User: The target is a nitroreductase family protein from Muribaculaceae, possibly one domain of it: MSLGSKKRRPFTELFYDRDFEHPLSPKNRFGLALEMMRLAPSSTNSQPWRAVVADDTVHFYYKPLSKSSVLDCGIGICHFHETEKYQSHNGKFFKATCPPVSHESWKYLYSYKSNS

The starting binder is a nanobody, numbered sequentially along its chain: QVQLVESGGGPVEAGGSLRLSCAASGRTSSIDIMAWFRQAPGKEREFLSVLVWETGVTSIADSVKGRFTMSRDPAKITVYLQMNGLKPEDTAVYYCAAGSPRGISPSSFVPGLDDWGQGTQVTVSS

In silico complex, binder last:
């Protein structure tokens, strides 16, 4: 019997290292913040958030499953950001002029660069 | 519903060590995270550490980093708080909590901690 009230997608299906071909380890420096994102609520438990970590930067994407997917991803990013702030990890959001890593269907939203 | 039972508290001399345990039972399928808090007399409850059950990922509050370590035993649905280098200011009731994150309330970092243990007293003498 699994723990938790609803089925959650594994960490490695949502978060990636450098590109979308390499799953991210949960032991990465952003691991706790991304876990809190993974466990965030979403409409119909759709879990549309995706991310690529490159060094000290996280690039956020969403899977466009419905018109609420961008809002759900925003909620997930809030969980990520509150977790970073809790850990005294000060960082800055920015939006790159083009997606840092290309994906056929997942939409780039924002990036977060840690101040270390 | 989930029952949480802390143990391992007690008196200890400054510089000493204690290991707290929190065993979970009941409807444990609702547990995504487990956490430790403490509350000293006259103070607000203070967050100490959190563990994500599925992956074992943990974080420790800066105030106790380097002295306290959180871990788990998956076979027993139990988490531990190893406390080293104890100081008189660590004197408090220590609480275990479990639940799932929910909402985006800015007033709570680890929202959705619905189940709490009774607490175990740690008293550090100088």
């Amino acid at each position: 019997m699994s723990l938790g009230s609803k089925k959650r997608r594994p960490f490695t299906e949502l978060f990636y290292d450098r590109d979308f071909e390499h799953p991210l380890s949960p032991k990465n420096r952003f691991g706790l913040a991304l876990e809190m994102m993974r466990l965030a609520p979403s409409s119909t438990n759709s879990q549309p958030w995706r991310a690529v970590v490159a060094d000290d930067t996280v690039h956020f994407y969403y899977k466009p499953l419905s018109k609420s997917s961008v809002l759900d991803c925003g909620i997930g990013i809030c969980h990520f950001h509150e977790t970073e702030k809790y850990q005294s990890h000060n960082g800055k959001f920015f939006k790159a002029t083009c997606p840092p890593v290309s994906h056929e269907s997942w939409k780039y939203l924002y990036s977060y660069k840690s101040n270390s | 519903q989930v029952q949480l039972v802390e143990s391992g508290g007690g008196p200890v001399e400054a510089g000493g060590s204690l290991r707290l345990s929190c065993a979970a039972s009941g409807r444990t399928s609702s547990i995504d995270i487990m956490a430790w808090f403490r509350q000293a007399p006259g103070k607000e409850r203070e967050f100490l550490s959190v563990l994500v059950w599925e992956t074992g990922v943990t974080s420790i509050a800066d105030s106790v980093k380097g002295r306290f370590t959180m871990s788990r035993d998956p076979a027993k649905i139990t988490v531990y708080l190893q406390m080293n280098g104890l100081k008189p200011e660590d004197t408090a009731v220590y609480y275990c909590a479990a639940g799932s994150p929910r909402g985006i309330s800015p007033s709570s970092f680890v929202p959705g901690l619905d189940d709490w243990g009774q607490g175990t007293q740690v008293t550090v003498s100088s």

Where is the site?

Reply: It spans target helix residues, including L32, E35, M36, R38, L39, H79, Y86 and Q87, and loop residues M1 to S5, P26 and P41. All structures and outcomes here come from computation, not experiment. Each step alters the template, the best binder so far, which initially has no reliable pose.

User: Does binding get better or worse with S to Y at position 29 in CDR1 and G to K at 103 in CDR3?

Reply: Worse, the prediction suggests. The pose stays uncertain, so contacts cannot explain why.

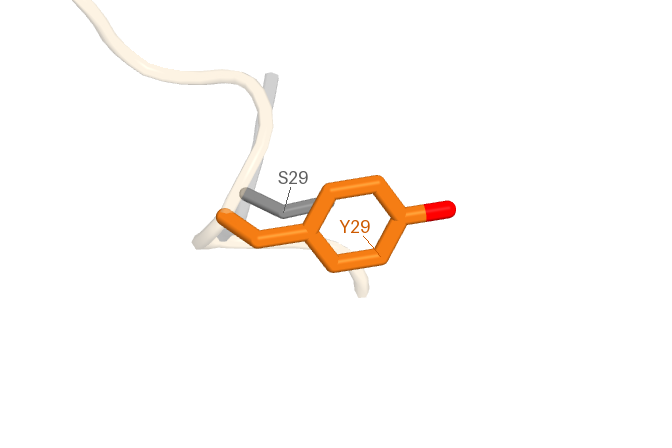
S to Y at 29, old binder overlaid on the new pose, with no target residue near enough to draw (throughout, old side chains are gray, new ones orange and target residues blue). Dashes in these pictures mark polar contacts in a single prediction; only those that persist from model to model count as bonds in the text.

User: How does D to Y at 32 in CDR1, with F to V at 109 in CDR3, rank?

Reply: Below the template in predicted binding, again without a dependable pose.

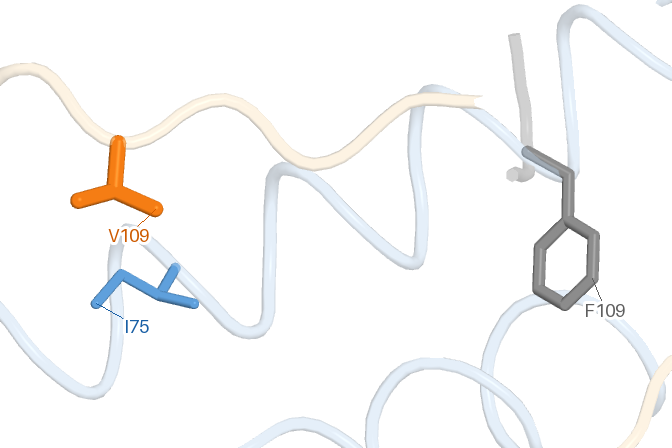
F to V at 109, old binder overlaid on the new pose, with target I75.

User: How does S to N at 29 fare with V to Y at 57 in CDR2?

Reply: About equally in the prediction. The pose is still unresolved, and the template stays.

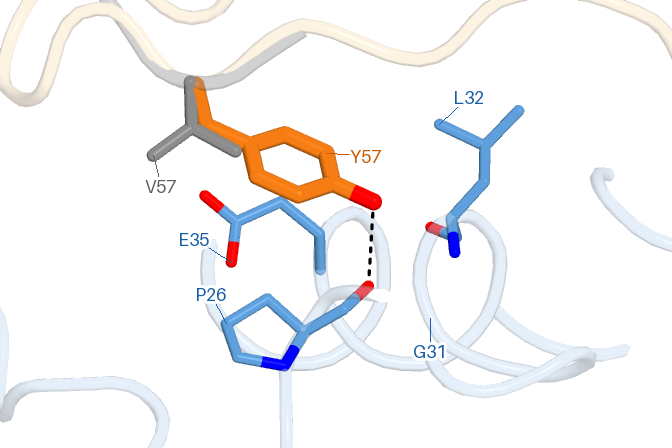
V to Y at 57, old binder overlaid on the new pose, with target P26, G31, L32 and E35.

User: Is the binder worse after I to F at 33 in CDR1 and E to Y at 54 in CDR2?

Reply: Yes, it is predicted to bind worse, with no trustworthy contacts to interpret.

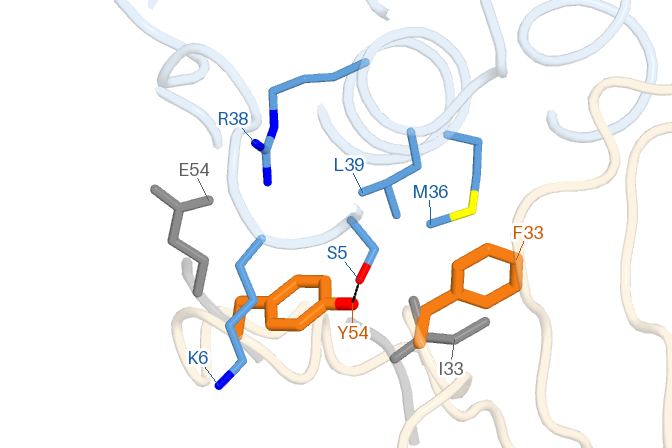
I to F at 33 and E to Y at 54, with target M36, R38 and L39.

User: What follows from S to T at 29 and I to T at 31, both in CDR1?

Reply: Improvement, as predicted. A pose emerges in which T29 grazes target S5 and T31 has no consistent contact. Small polar side chains may suit this spot beside the target's N-terminal loop. Both changes enter the template.

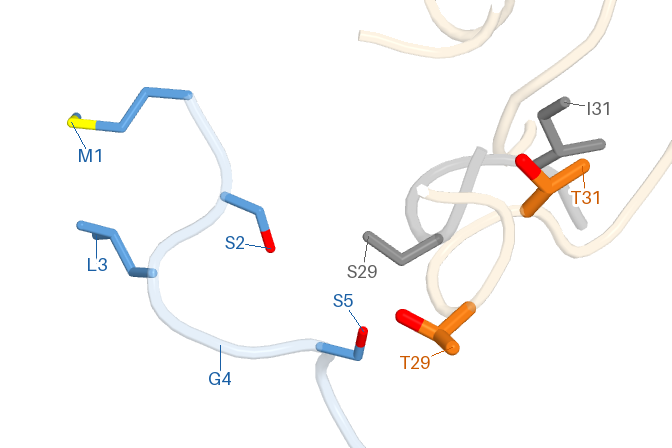
S to T at 29 and I to T at 31, with target M1 to S5.

User: Which way does binding move with E to I at 54 and S to T at 59? In CDR2, E54 forms a salt bridge with target R38, and S59 brushes target L32 and Q87.

Reply: Sharply downward in the prediction, and the pose becomes unreliable. Isoleucine cannot pair with arginine's charge, a plausible cause, though T59 may contribute.

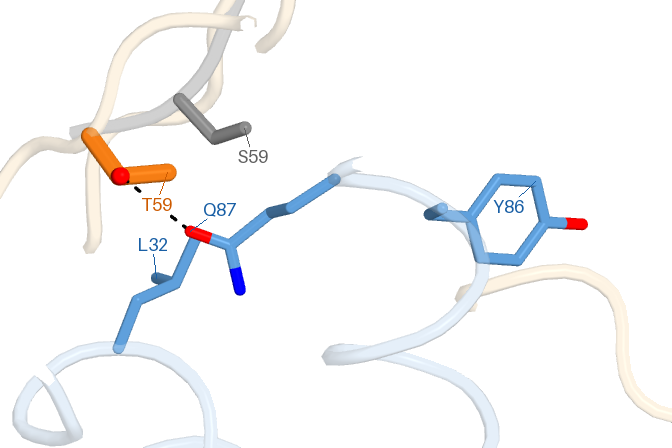
S to T at 59, with target L32, Y86 and Q87.

User: Is binding better or worse with I to Y at 33 and P to Y at 101 in CDR3? I33 grazes target L39, and P101 rests against it.

Reply: Much worse, by prediction. No clear pose remains, perhaps because two large rings crowd the space around L39.

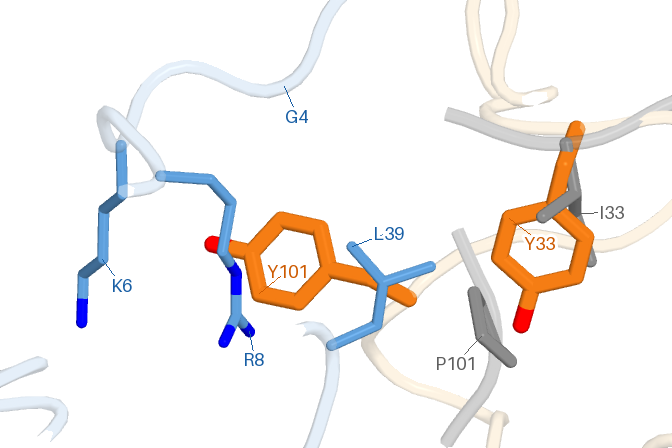
P to Y at 101 and I to Y at 33, with target G4, K6, R8 and L39.

User: Where does T to S at 29, with G to S at 103, rank? T29 lightly contacts target S5, and G103 target H79.

Reply: Below the template, as modelled. Neither serine keeps a stable contact. Threonine's methyl group or glycine's backbone freedom may matter.

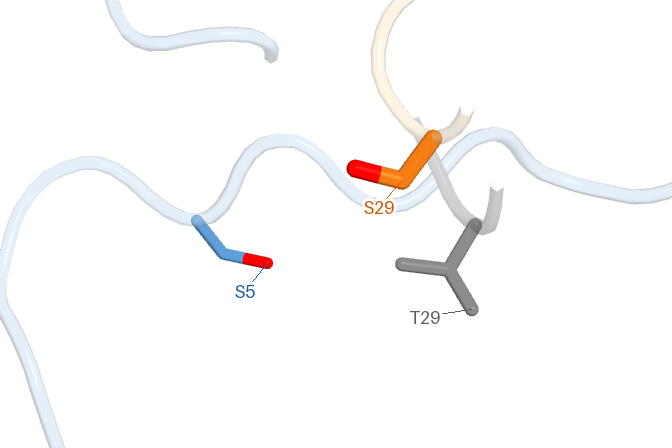
T to S at 29, with target S5.

User: How does V to M at 52 fare with S to A at 59? In CDR2, V52 lies against target E35, while S59 skims target L32 and Q87.

Reply: It is predicted to fare worse. M52 reaches target L32, E35 and M36, and A59 sits against L32, so more packing is not necessarily better. Losing serine's hydroxyl near Q87 could be the cost.

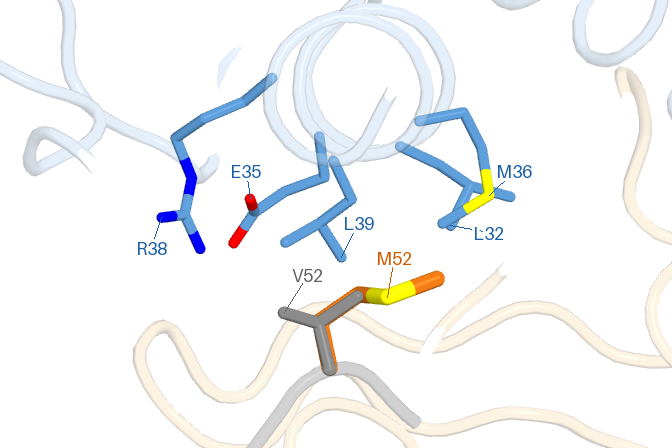
V to M at 52, with target L32, E35, M36, R38 and L39.

User: Is it a worse binder after T to S at 58 in CDR2 and S to K at 105 in CDR3? Neither old residue has a lasting target contact.

Reply: No, it is expected to bind better. Neither new residue has one either, but framework I77 gains packing on target M1, while binder I104 loses it on target H79. The effect may be indirect. Both changes carry forward.

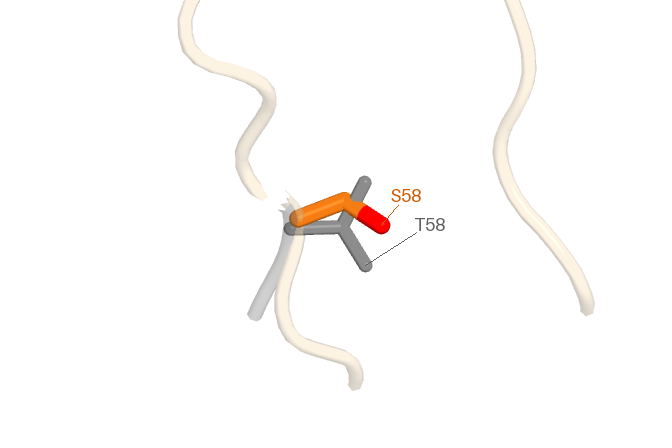
T to S at 58, with no target residue near enough to draw.

User: Briefly, what follows from S to G at 30 in CDR1 and V to D at 57? S30 has no regular contact, and V57 nestles against target P26 and L32.

Reply: A steep predicted decline, with no dependable pose. Aspartate probably suits that nonpolar patch poorly, and glycine may also loosen CDR1.

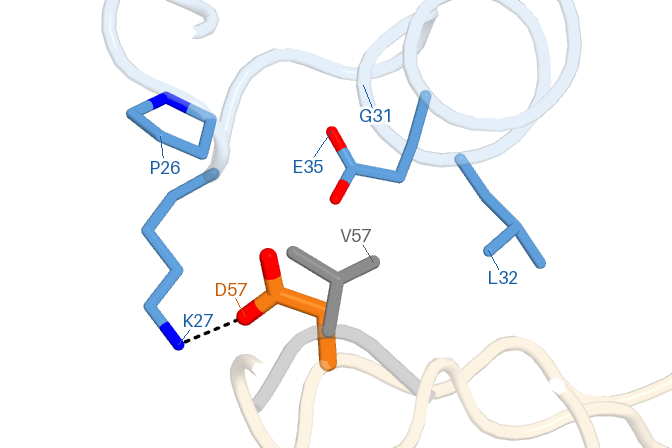
V to D at 57, with target P26, L32 and E35.

User: Which direction does binding take with R to K at 102 and P to Y at 111, both in CDR3? R102 grazes target P41 and H79, and P111 grazes H79.

Reply: Strongly upward, as computed. K102 keeps those light contacts, and Y111 holds none steadily. Elsewhere, binder V57 gains packing on target E35, binder F109 on target M36, and binder S59 hydrogen-bonds to target Q87. A reshaped CDR3 may seat the binder better. The template takes both changes.

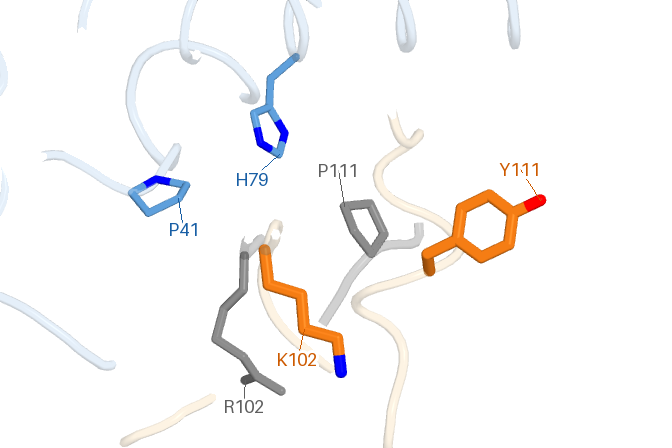
R to K at 102 and P to Y at 111, with target P41 and H79.

User: Better or worse with E to R at 54 and V to I at 110 in CDR3? E54 pairs with target R38, and V110 leans on target Y86.

Reply: Far worse, the model predicts. I110 still meets Y86, but R54 only brushes target L3. The lost salt bridge is the likelier cause, consistent with the earlier isoleucine at 54.

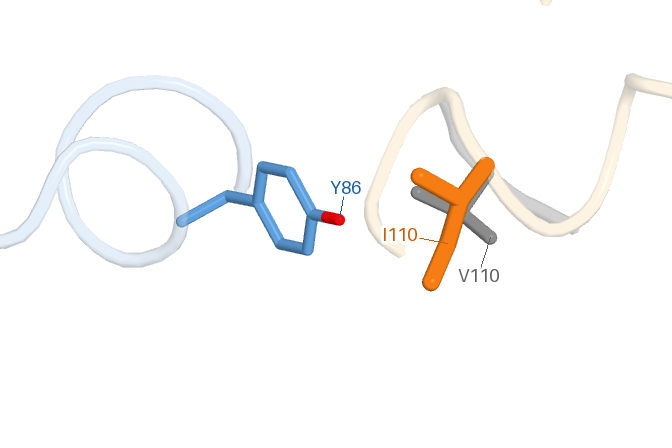
V to I at 110, with target Y86.

User: How does S to D at 100 in CDR3, with F to Y at 109, rank? S100 has no steady partner, and F109 packs against target M36, T83 and Y86.

Reply: Far below the template in predicted binding. D100 finds no partner either. The pose shifts: Y109 hydrogen-bonds to target H79 and lies against it and E82, while binder V57 loses target E35. The ring leaving its largely nonpolar seat may be responsible, though D100 could contribute.

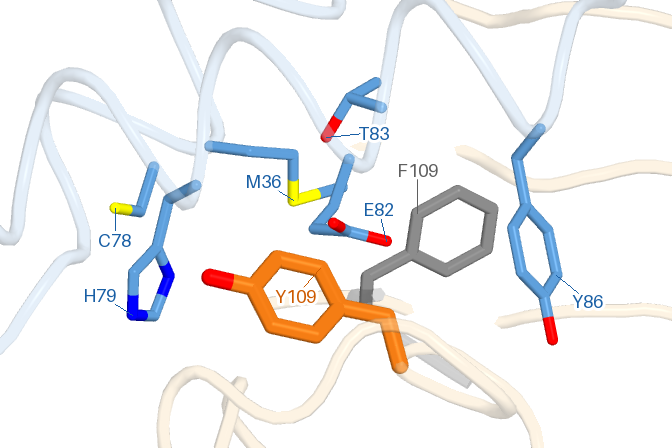
F to Y at 109, with target M36, H79, E82, T83 and Y86.

User: How does G to N at 103 fare with F to H at 109? G103's backbone hydrogen-bonds to target H79, and F109 sits on target M36, T83 and Y86.

Reply: It fares worse in the prediction. Neither new residue holds a contact, and binder I104 loses target I75. Binder Y111 moves onto target M36 and Y86, and binder V110 onto target E82, apparently without making up the loss.

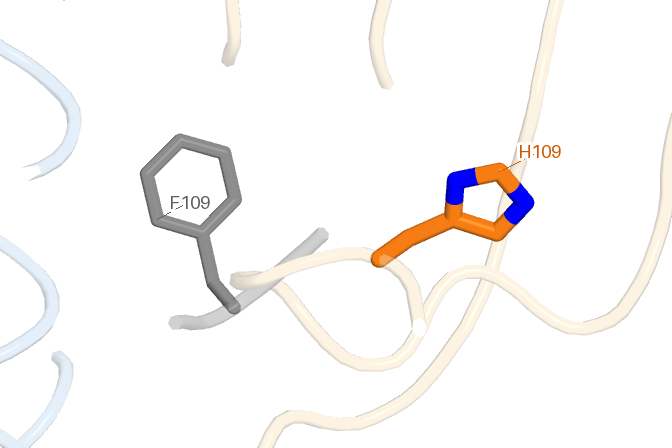
F to H at 109, old binder overlaid on the new pose, with no target residue near enough to draw.

User: Which design is best overall?

Reply: The template carrying T29, T31, S58, K102, K105 and Y111. It has a confident modelled interface and is predicted to bind far better than the start: QVQLVESGGGPVEAGGSLRLSCAASGRTTSTDIMAWFRQAPGKEREFLSVLVWETGVSSIADSVKGRFTMSRDPAKITVYLQMNGLKPEDTAVYYCAAGSPKGIKPSSFVYGLDDWGQGTQVTVSS

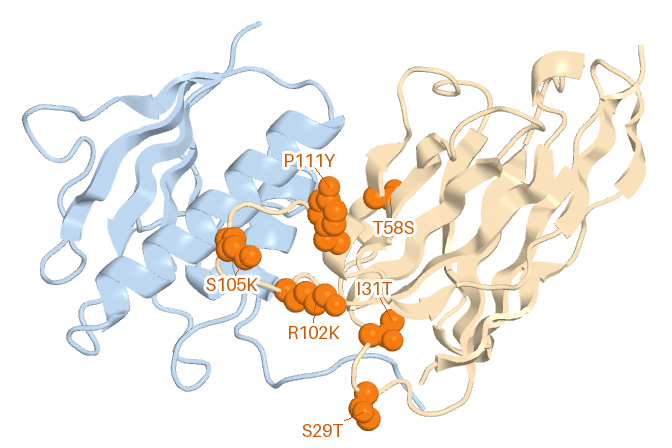
The final complex, target pale blue and binder pale orange, with side chains that differ from the start as orange spheres.

User: What does this target want from a binder?

Reply: The predictions favor an acid at binder position 54 for target R38, a nonpolar residue at 57 for target P26 and L32, and serine at 59 for target Q87. In CDR3, they favor phenylalanine at 109 against target M36, T83 and Y86, glycine at 103 beside target H79, and proline at 101 on target L39. In CDR1, T28, T29, T31 and D32 hydrogen-bond to the target's N-terminal loop, largely through its backbone.

They argue against losing the acid at 54, adding one at 57, placing large rings at 33 or 101, and replacing G103 or F109. Because changes come in pairs, each single-position preference is an inference.